# Antibody interface review: a bacterial muconolactone isomerase domain

The binder covered a surface made of several helical segments, the loops beside them and a short stretch of strand. The target was a bacterial muconolactone isomerase domain-containing protein, and the binder was an antibody Fv. All complexes were modelled and all outcomes predicted from them, with nothing measured.

Target sequence: MLIHSVTYNSGKTAMQKFMIDILLQGLDHDTRMRLLPAEQAMVKTWEEDGSLLASYIKQDAAGIYMVLLAQDAQDADAKLSKLPYYPYMKIEITPLRVM

Starting Fv: VH: QLQLQESGPGLVKPSETLTLTCTVSGGSISSIVYMDVWIRQPPGKGLEWIGHIYSGEVTNYNPSLKSRVTVSVDTSKNQFSLKLNSVAATDTALYYCARMPLRPDDDYEVIWGQGTLVTVSS VL: QSALTQPASVSGSPGQSITISCTGTSSDIGDRDFVSWYQQHPGKAPELMIYKVSKRPSGVSDRFSGSKSGNTASLTISGLQAEDEADYYCSSYTGTGRLVFGGGTKLTVL

Modelled complex:
Amino acid sequence: MLIHSVTYNSGKTAMQKFMIDILLQGLDHDTRMRLLPAEQAMVKTWEEDGSLLASYIKQDAAGIYMVLLAQDAQDADAKLSKLPYYPYMKIEITPLRVM
Amino acid sequence: QLQLQESGPGLVKPSETLTLTCTVSGGSISSIVYMDVWIRQPPGKGLEWIGHIYSGEVTNYNPSLKSRVTVSVDTSKNQFSLKLNSVAATDTALYYCARMPLRPDDDYEVIWGQGTLVTVSS
Amino acid sequence: QSALTQPASVSGSPGQSITISCTGTSSDIGDRDFVSWYQQHPGKAPELMIYKVSKRPSGVSDRFSGSKSGNTASLTISGLQAEDEADYYCSSYTGTGRLVFGGGTKLTVL
Repeated sequence: MLIHSVTYNSGKTAMQKFMIDILLQGLDHDTRMRLLPAEQAMVKTWEEDGSLLASYIKQDAAGIYMVLLAQDAQDADAKLSKLPYYPYMKIEITPLRVM
Repeated sequence: QLQLQESGPGLVKPSETLTLTCTVSGGSISSIVYMDVWIRQPPGKGLEWIGHIYSGEVTNYNPSLKSRVTVSVDTSKNQFSLKLNSVAATDTALYYCARMPLRPDDDYEVIWGQGTLVTVSS
Repeated sequence: QSALTQPASVSGSPGQSITISCTGTSSDIGDRDFVSWYQQHPGKAPELMIYKVSKRPSGVSDRFSGSKSGNTASLTISGLQAEDEADYYCSSYTGTGRLVFGGGTKLTVL
């Protein structure tokens, strides 16, 4: 069964999937709670536009795995940089095969 | 090579508003996300963070100045600005703009402007 | 809200090692790995010497080293030279989203 995806090649870069491994370090607890609504609001926009394909909170609650659609790793990082928690993130970005 | 240059008045009267602009020029393509920062140094004293902005909209300010300060970005001009209301003699300082990475995972480079002296005097 | 505490001055002789301390809270220093050190000569802008607690930017001498224990970060300068005479500031991007500086330490080389 072929995975259904649409790629335009008329001067546009195809979107790719990236595994995002995030560890939060050094964020003050009260500050984390104060910023949580803004963090969640941004993530919700990615859910609504389809660029966030999956997210999972790590069992120790110290981080998150995400699967993002982005043009490249730099574009994925740029999306993450809009999050209030970004300065406290240790981030690994790994491209994923479509097939 | 990326460069920052402060511009604005060298002399401001008490109770007026100080406005400084930092122009970002030159540089190569970078994937690093920066914050744009204002720092001052009163004569013979230490460095004092005033405030910063990143991602065009996320701001934070020194609590001692928060009621009087605004930092903003004009991306169309590659500029960011400081607005400090109701200045007093104690606001006399050398004012620096700077650009600092938010995450030091890659090669870390902090770019400072040369500084501009602002004197608050009648 | 928080201030980083540094000694006002330290001194050493050429060839010696000296250490400058920088103490804060856990949210300022202890839990942070975004701790930096700057060197400032008179009339000049500050220059980054150490970032991420212990890393040196390209072009900075390996005589400069950084470390952290608990809520105290340290800058160590070995093989002290006359040009090391300057003001030194620690800085942290804190867990509360603030960029803070220490009060500065004047290093005199005797």

Binder residues carry H: or L: for the heavy or light chain, and target residues have no prefix. Numbering is sequential along each chain and follows no antibody scheme. Each step began from the template, the best design up to that point.

## CDR-H2 and the stretch from S81 to P87

Step 1 combined Y to F at position H:54 with S to D at H:55, and the variant was predicted to lose much affinity. Both original hydroxyls had hydrogen-bonded to target backbone, H:Y54 at P84 and H:S55 at S81. Their removal was a plausible cause, although the variant could not be placed reliably.

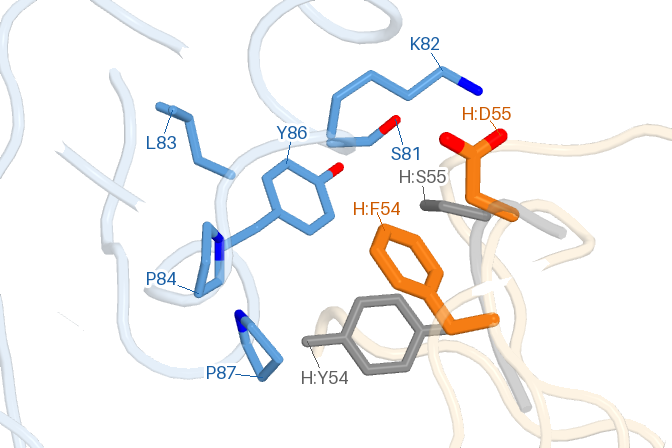
Y to F at H:54 and S to D at H:55 near S81, P84 and P87, with old side chains gray, new ones orange and target residues blue. Each close-up shows one of several predicted models, with close polar atoms joined by dashes; the text goes by what most predictions agree on, which may be fewer bonds.

Step 2 made S to T at position H:55, L to W at H:102, D to S at L:33 and F to Y at L:34. Relative to the template, this gave a far poorer predicted binder. Tryptophan may have crowded Y86 and P87, where H:L102 had rested, but no dependable model showed this.

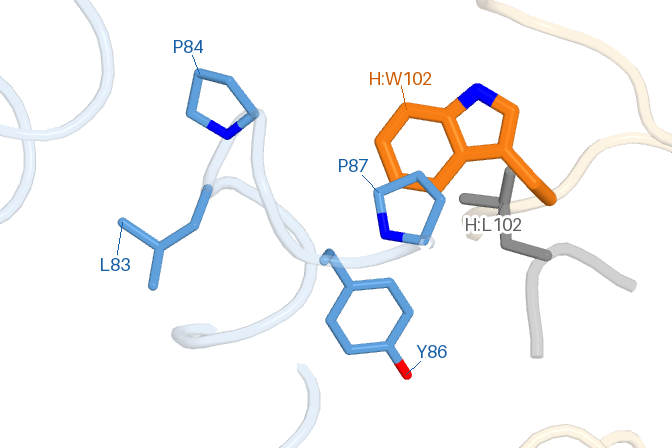
L to W at H:102 beside Y86 and P87.

## The loops facing Y86, P87 and Y88

In step 3, S to I at position H:31, R to I at H:103, Y to L at H:108 and T to A at L:96 reduced predicted binding. H:S31 had lain against Q74 and L:T96 against D28, while H:R103 had formed a salt bridge with D77. The new geometry was uncertain, and no single mutation could be blamed.

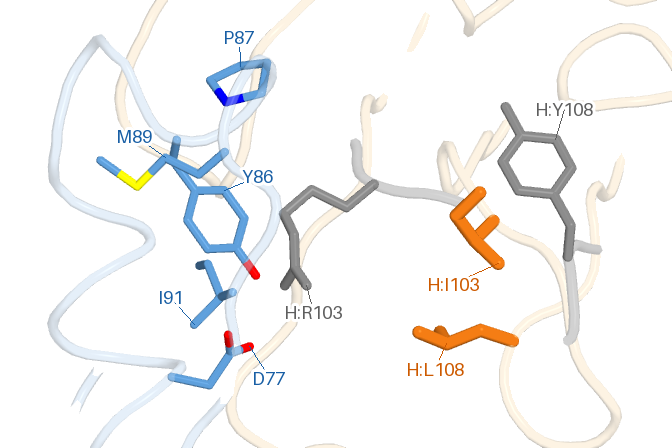
R to I at H:103 and Y to L at H:108, overlaid on the template's pose with D77, Y86 and I91.

With R to Y at position L:32 in step 4, the complex was expected to be much less stable. The arginine had hydrogen-bonded to the backbone of Q25 and G26 and rested against G26 and Y88. A rigid ring with one hydroxyl probably could not replace that flexible donor, though its placement was unresolved.

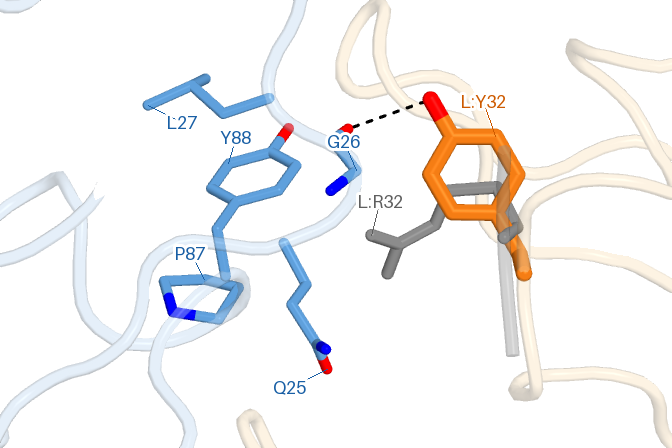
R to Y at L:32 beside Q25, G26 and Y88.

Introducing Y to M at position H:54 in step 5 lowered predicted binding. No trustworthy pose emerged, but methionine lacked both the hydroxyl that had bonded to the P84 backbone and the ring that had covered P87. Aromatic faces generally pair well with proline, so either loss could have mattered.

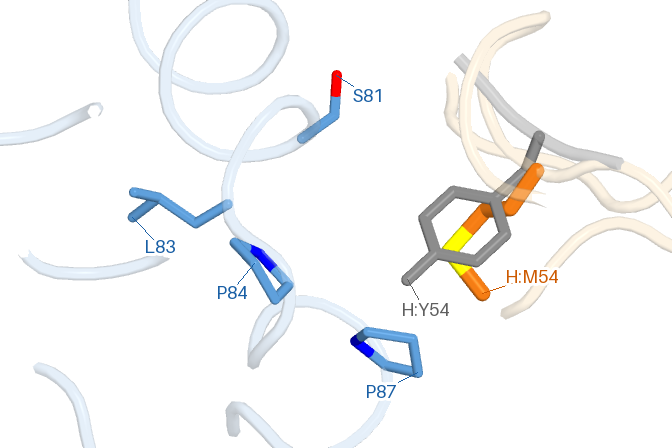
Y to M at H:54, overlaid on the template's pose near P84 and P87.

In the presence of R to I at position H:103 alone, in step 6, modelled binding appeared greatly diminished. Besides pairing with D77, the arginine had hydrogen-bonded to Y86 and the M89 backbone and lain along Y86 and I91. Isoleucine, whose placement was unclear, presumably lacked the reach and polarity for this site.

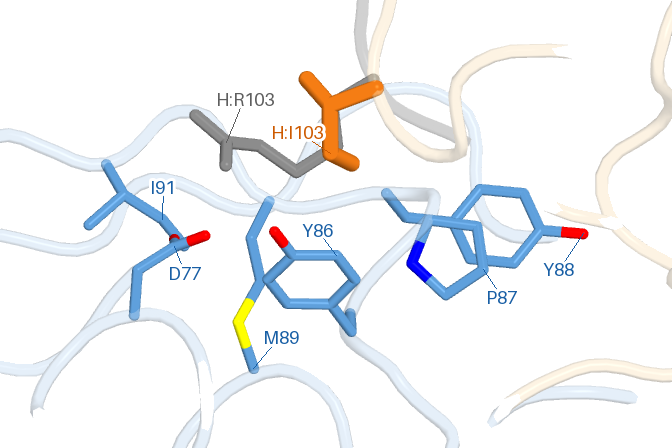
R to I at H:103, overlaid on the template's pose with D77, Y86, M89 and I91.

The step 7 variant, R to T at position L:32 with T to Y at L:94, was predicted to lose affinity sharply. Threonine was probably too short to reach the Q25 and G26 backbone, and tyrosine may have disturbed the bond from the L:94 backbone to Y88. The model was too uncertain to confirm either idea.

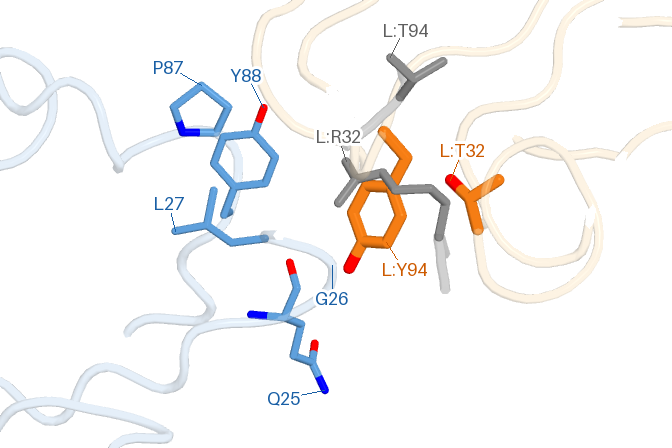
R to T at L:32 and T to Y at L:94 near Q25, G26 and Y88.

## CDR-H1, CDR-H3 and the light-chain edge

In step 8, I to G at position H:32 made the Fv a far better predicted binder than the template. Neither residue touched the target consistently, so direct contacts did not explain the gain. Glycine may have let CDR-H1 adopt a more suitable shape. This variant became the template.

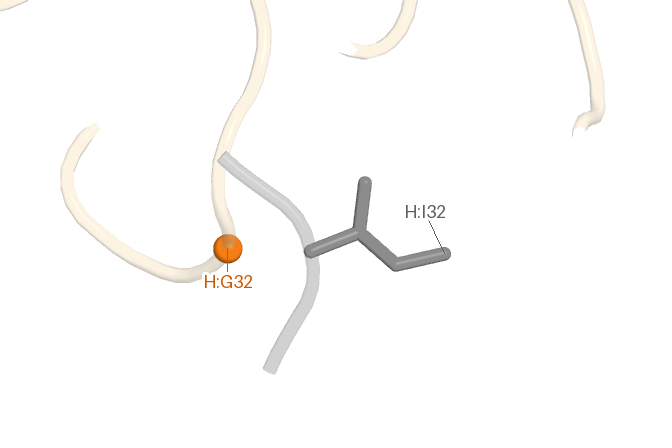
I to G at H:32, with no target residue near enough to draw.

In step 9, M to L at position H:35, L to W at H:102, R to G at H:103 and T to A at L:94 strongly reduced predicted binding. There was no reliable pose, but glycine could not supply the arginine's salt bridge to D77 or its packing on Y86, P87 and I91. Step 6 suggested that this contributed.

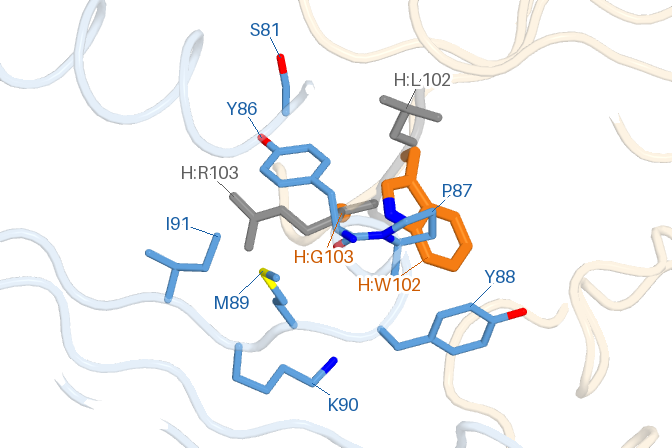
L to W at H:102 and R to G at H:103, overlaid on the template's pose near Y86, P87 and I91.

Step 10 brought V to H at position H:33, L to N at H:102, R to S at L:32 and T to V at L:94, and the complex was expected to be far less stable. The histidine gained a hydrogen bond to D77, and the asparagine lay against Y86 and P87. However, the light chain lost hydrogen bonds to Q25 and D28 and packing on G26 and P87, which may have outweighed the gains.

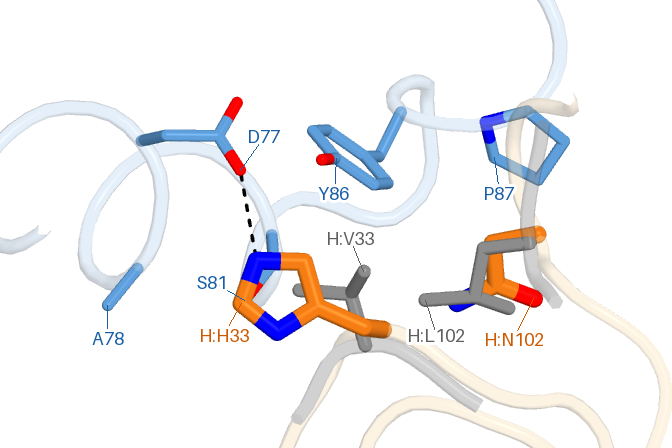
V to H at H:33 and L to N at H:102 with D77, S81, Y86 and P87.

Introducing R to T at position L:32 by itself, in step 11, lowered predicted binding steeply. Threonine kept none of the arginine's contacts with Q25, G26 and Y88, and the neighbouring L:D33 lost its salt bridge to K90. The arginine therefore seemed to help position its loop as well.

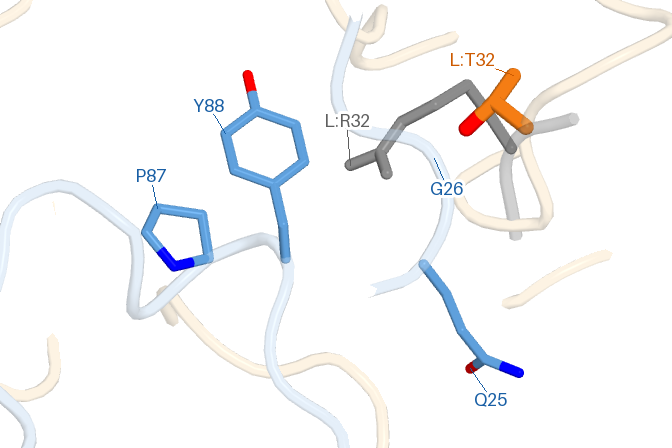
R to T at L:32 near Q25, G26 and Y88.

Step 12 combined V to F at position H:33, D to W at H:36, L to N at H:102 and P to A at H:104. In their presence, modelled binding appeared enhanced. Phenylalanine kept valine's contacts with S81 and Y86 and extended along the helix to D77 and A78, while H:N102 stayed on Y86. H:N60 gained a hydrogen bond to R34, and H:R103 lost its salt bridge. Broader helix coverage may have helped, as may internal changes at H:36 and H:104, which made no steady target contact. All four mutations entered the template.

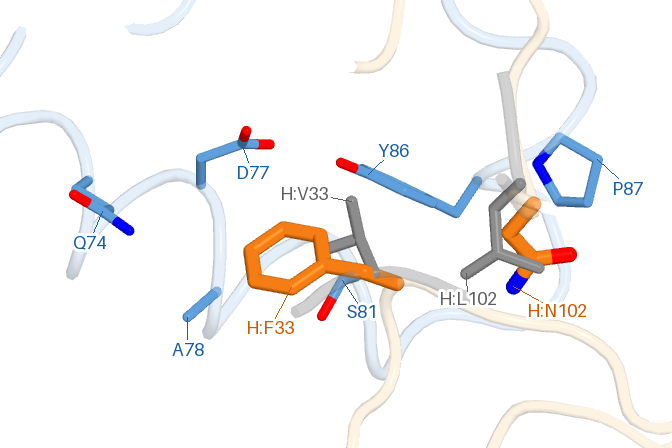
V to F at H:33 and L to N at H:102 with D77, A78, S81 and Y86.

The step 13 variant, N to L at position H:102 with R to Y at L:32, was predicted to lose a great deal of affinity. H:N102 had touched Y86, and L:R32 had held Q25 and Y88, but their replacements could not be located with confidence. Leucine had served in earlier templates, whereas this tyrosine had been costly alone, making it the likelier cause.

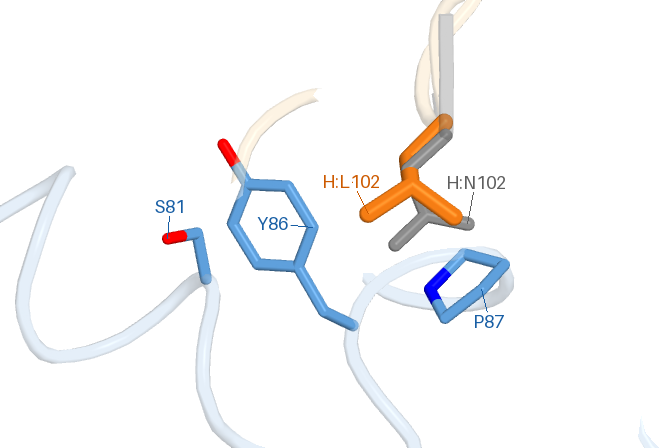
N to L at H:102 near S81, Y86 and P87.

## The helices bearing A38 and D77

Relative to the template, V to Y at position H:58 and D to V at H:106 gave a better predicted binder in step 14. Tyrosine retained the contact with P84 and also reached A38. The mutation at H:106 removed a negative charge close to D77, and H:R103 regained its salt bridge there and a hydrogen bond to Y86, although H:N60 let go of R34. Added packing and relief of repulsion were both plausible causes, and the pair was carried forward.

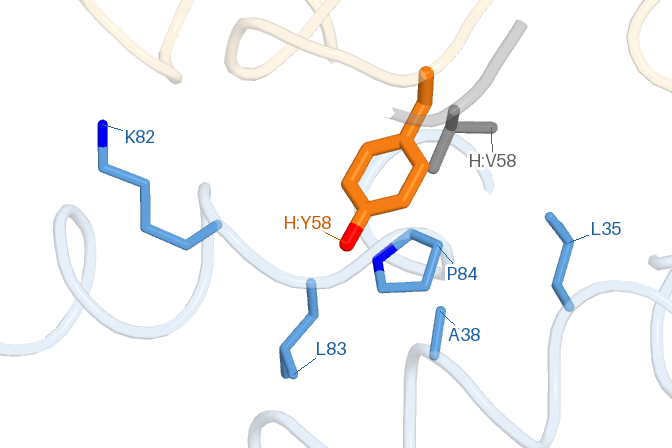
V to Y at H:58 among L35, A38 and P84.

## CDR-L3 and its neighbours

In step 15, Y to F at position L:93 and T to Y at L:94 greatly reduced predicted binding. Phenylalanine only grazed P87, where L:Y93 had packed, and L:Y94 found no lasting contact. L:R32 also lost its hold on Q25 and G26, suggesting that the disturbance spread into CDR-L1.

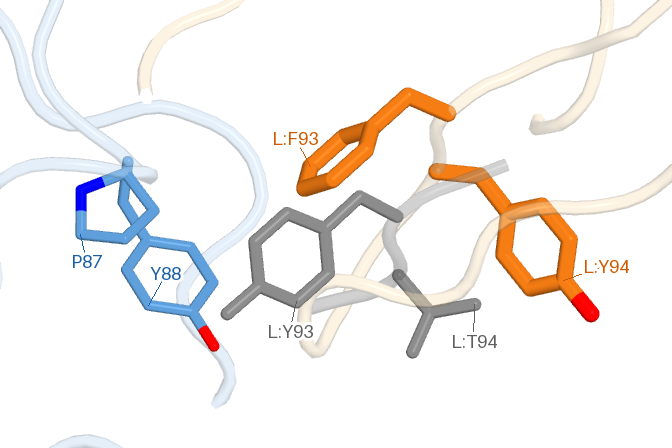
Y to F at L:93 and T to Y at L:94 beside P87 and Y88.

Once step 16 added F to H at position H:33, R to Y at L:32, F to P at L:34 and G to S at L:95, the complex was expected to be much less stable. Histidine hydrogen-bonded to D77, and serine preserved the backbone bond to D28. L:Y32 lay on Q25 and G26 without arginine's hydrogen bond, while L:D33 lost both Q25 and K90. A disrupted CDR-L1 was a likely contributor.

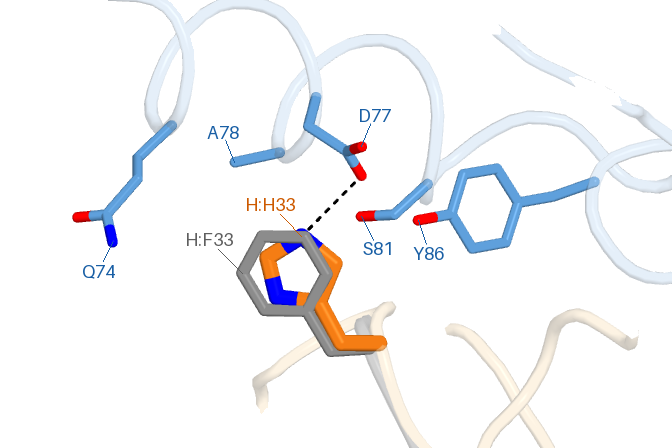
F to H at H:33 with D77, A78, S81 and Y86.

Introducing N to Y at position H:102, R to V at H:103, D to T at L:31 and G to I at L:97 in step 17 lowered predicted binding severely. Valine could not reproduce arginine's polar contacts with D77 and Y86, and isoleucine may have strained the L:97 backbone, which had bonded to Y88. Without a credible pose, the causes remained conjectural.

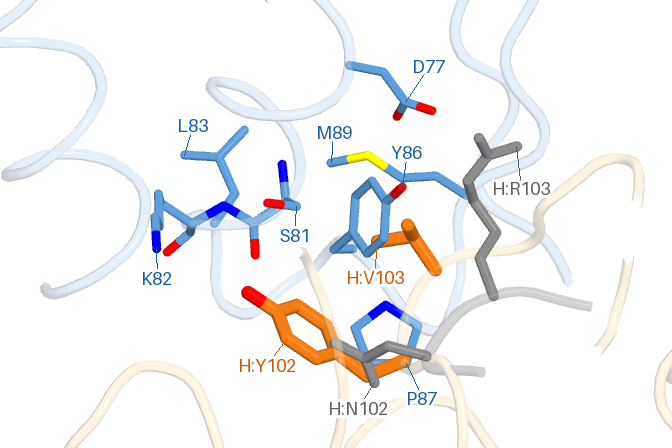
R to V at H:103 and N to Y at H:102, overlaid on the template's pose near D77, Y86 and M89.

With T to V at position L:94 in step 18, modelled binding appeared diminished. Both residues merely brushed Y88, so their own contacts explained little. Nearby, L:R32 slipped off G26 and L:D33 lost its hydrogen bond to Q25, hinting that the threonine hydroxyl helped organise the light-chain loops.

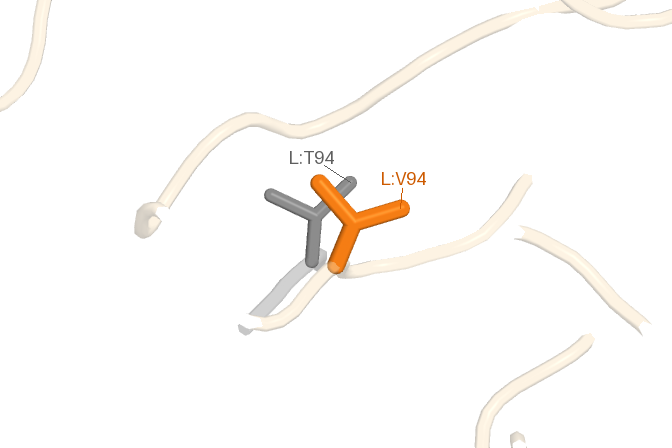
T to V at L:94, with no target residue within drawing range.

## The whole interface

The best design was the step 14 variant, predicted to bind far better than the start. It carried H:G32, H:F33, H:W36, H:Y58, H:N102, H:A104 and H:V106, with the light chain unchanged.

Final Fv: VH: QLQLQESGPGLVKPSETLTLTCTVSGGSISSGFYMWVWIRQPPGKGLEWIGHIYSGEYTNYNPSLKSRVTVSVDTSKNQFSLKLNSVAATDTALYYCARMPNRADVDYEVIWGQGTLVTVSS VL: QSALTQPASVSGSPGQSITISCTGTSSDIGDRDFVSWYQQHPGKAPELMIYKVSKRPSGVSDRFSGSKSGNTASLTISGLQAEDEADYYCSSYTGTGRLVFGGGTKLTVL

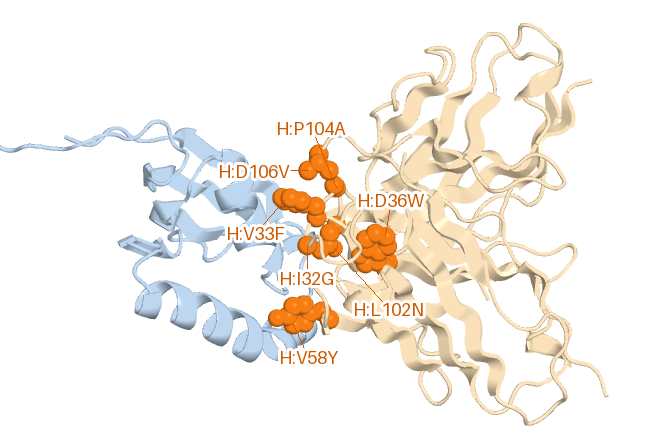
The final complex, with the target pale blue, the binder pale orange and side chains that differ from the start as orange spheres.

The predictions favored two arginines: H:R103 spanning D77, Y86, M89 and I91, and L:R32 linking the Q25 backbone to G26 and Y88. They also preferred tyrosine to methionine at H:54, against P84 and P87, and threonine to valine at L:94. Glycine was strongly preferred to isoleucine at H:32, apparently through an indirect effect. Single mutations supported each of these choices.

With less certainty, because the mutations came in groups, the predictions favored phenylalanine at H:33 and tyrosine at H:58 against the helices, serine at H:55 for the S81 backbone, and tyrosine at L:93 on P87. Leucine and asparagine were both accommodated at H:102, whereas large aromatics there appeared only in poorer variants. The predictions argued against placing an acidic side chain beside D77, disturbing the light-chain loops over Q25, D28 and Y88, and, most consistently, replacing either arginine.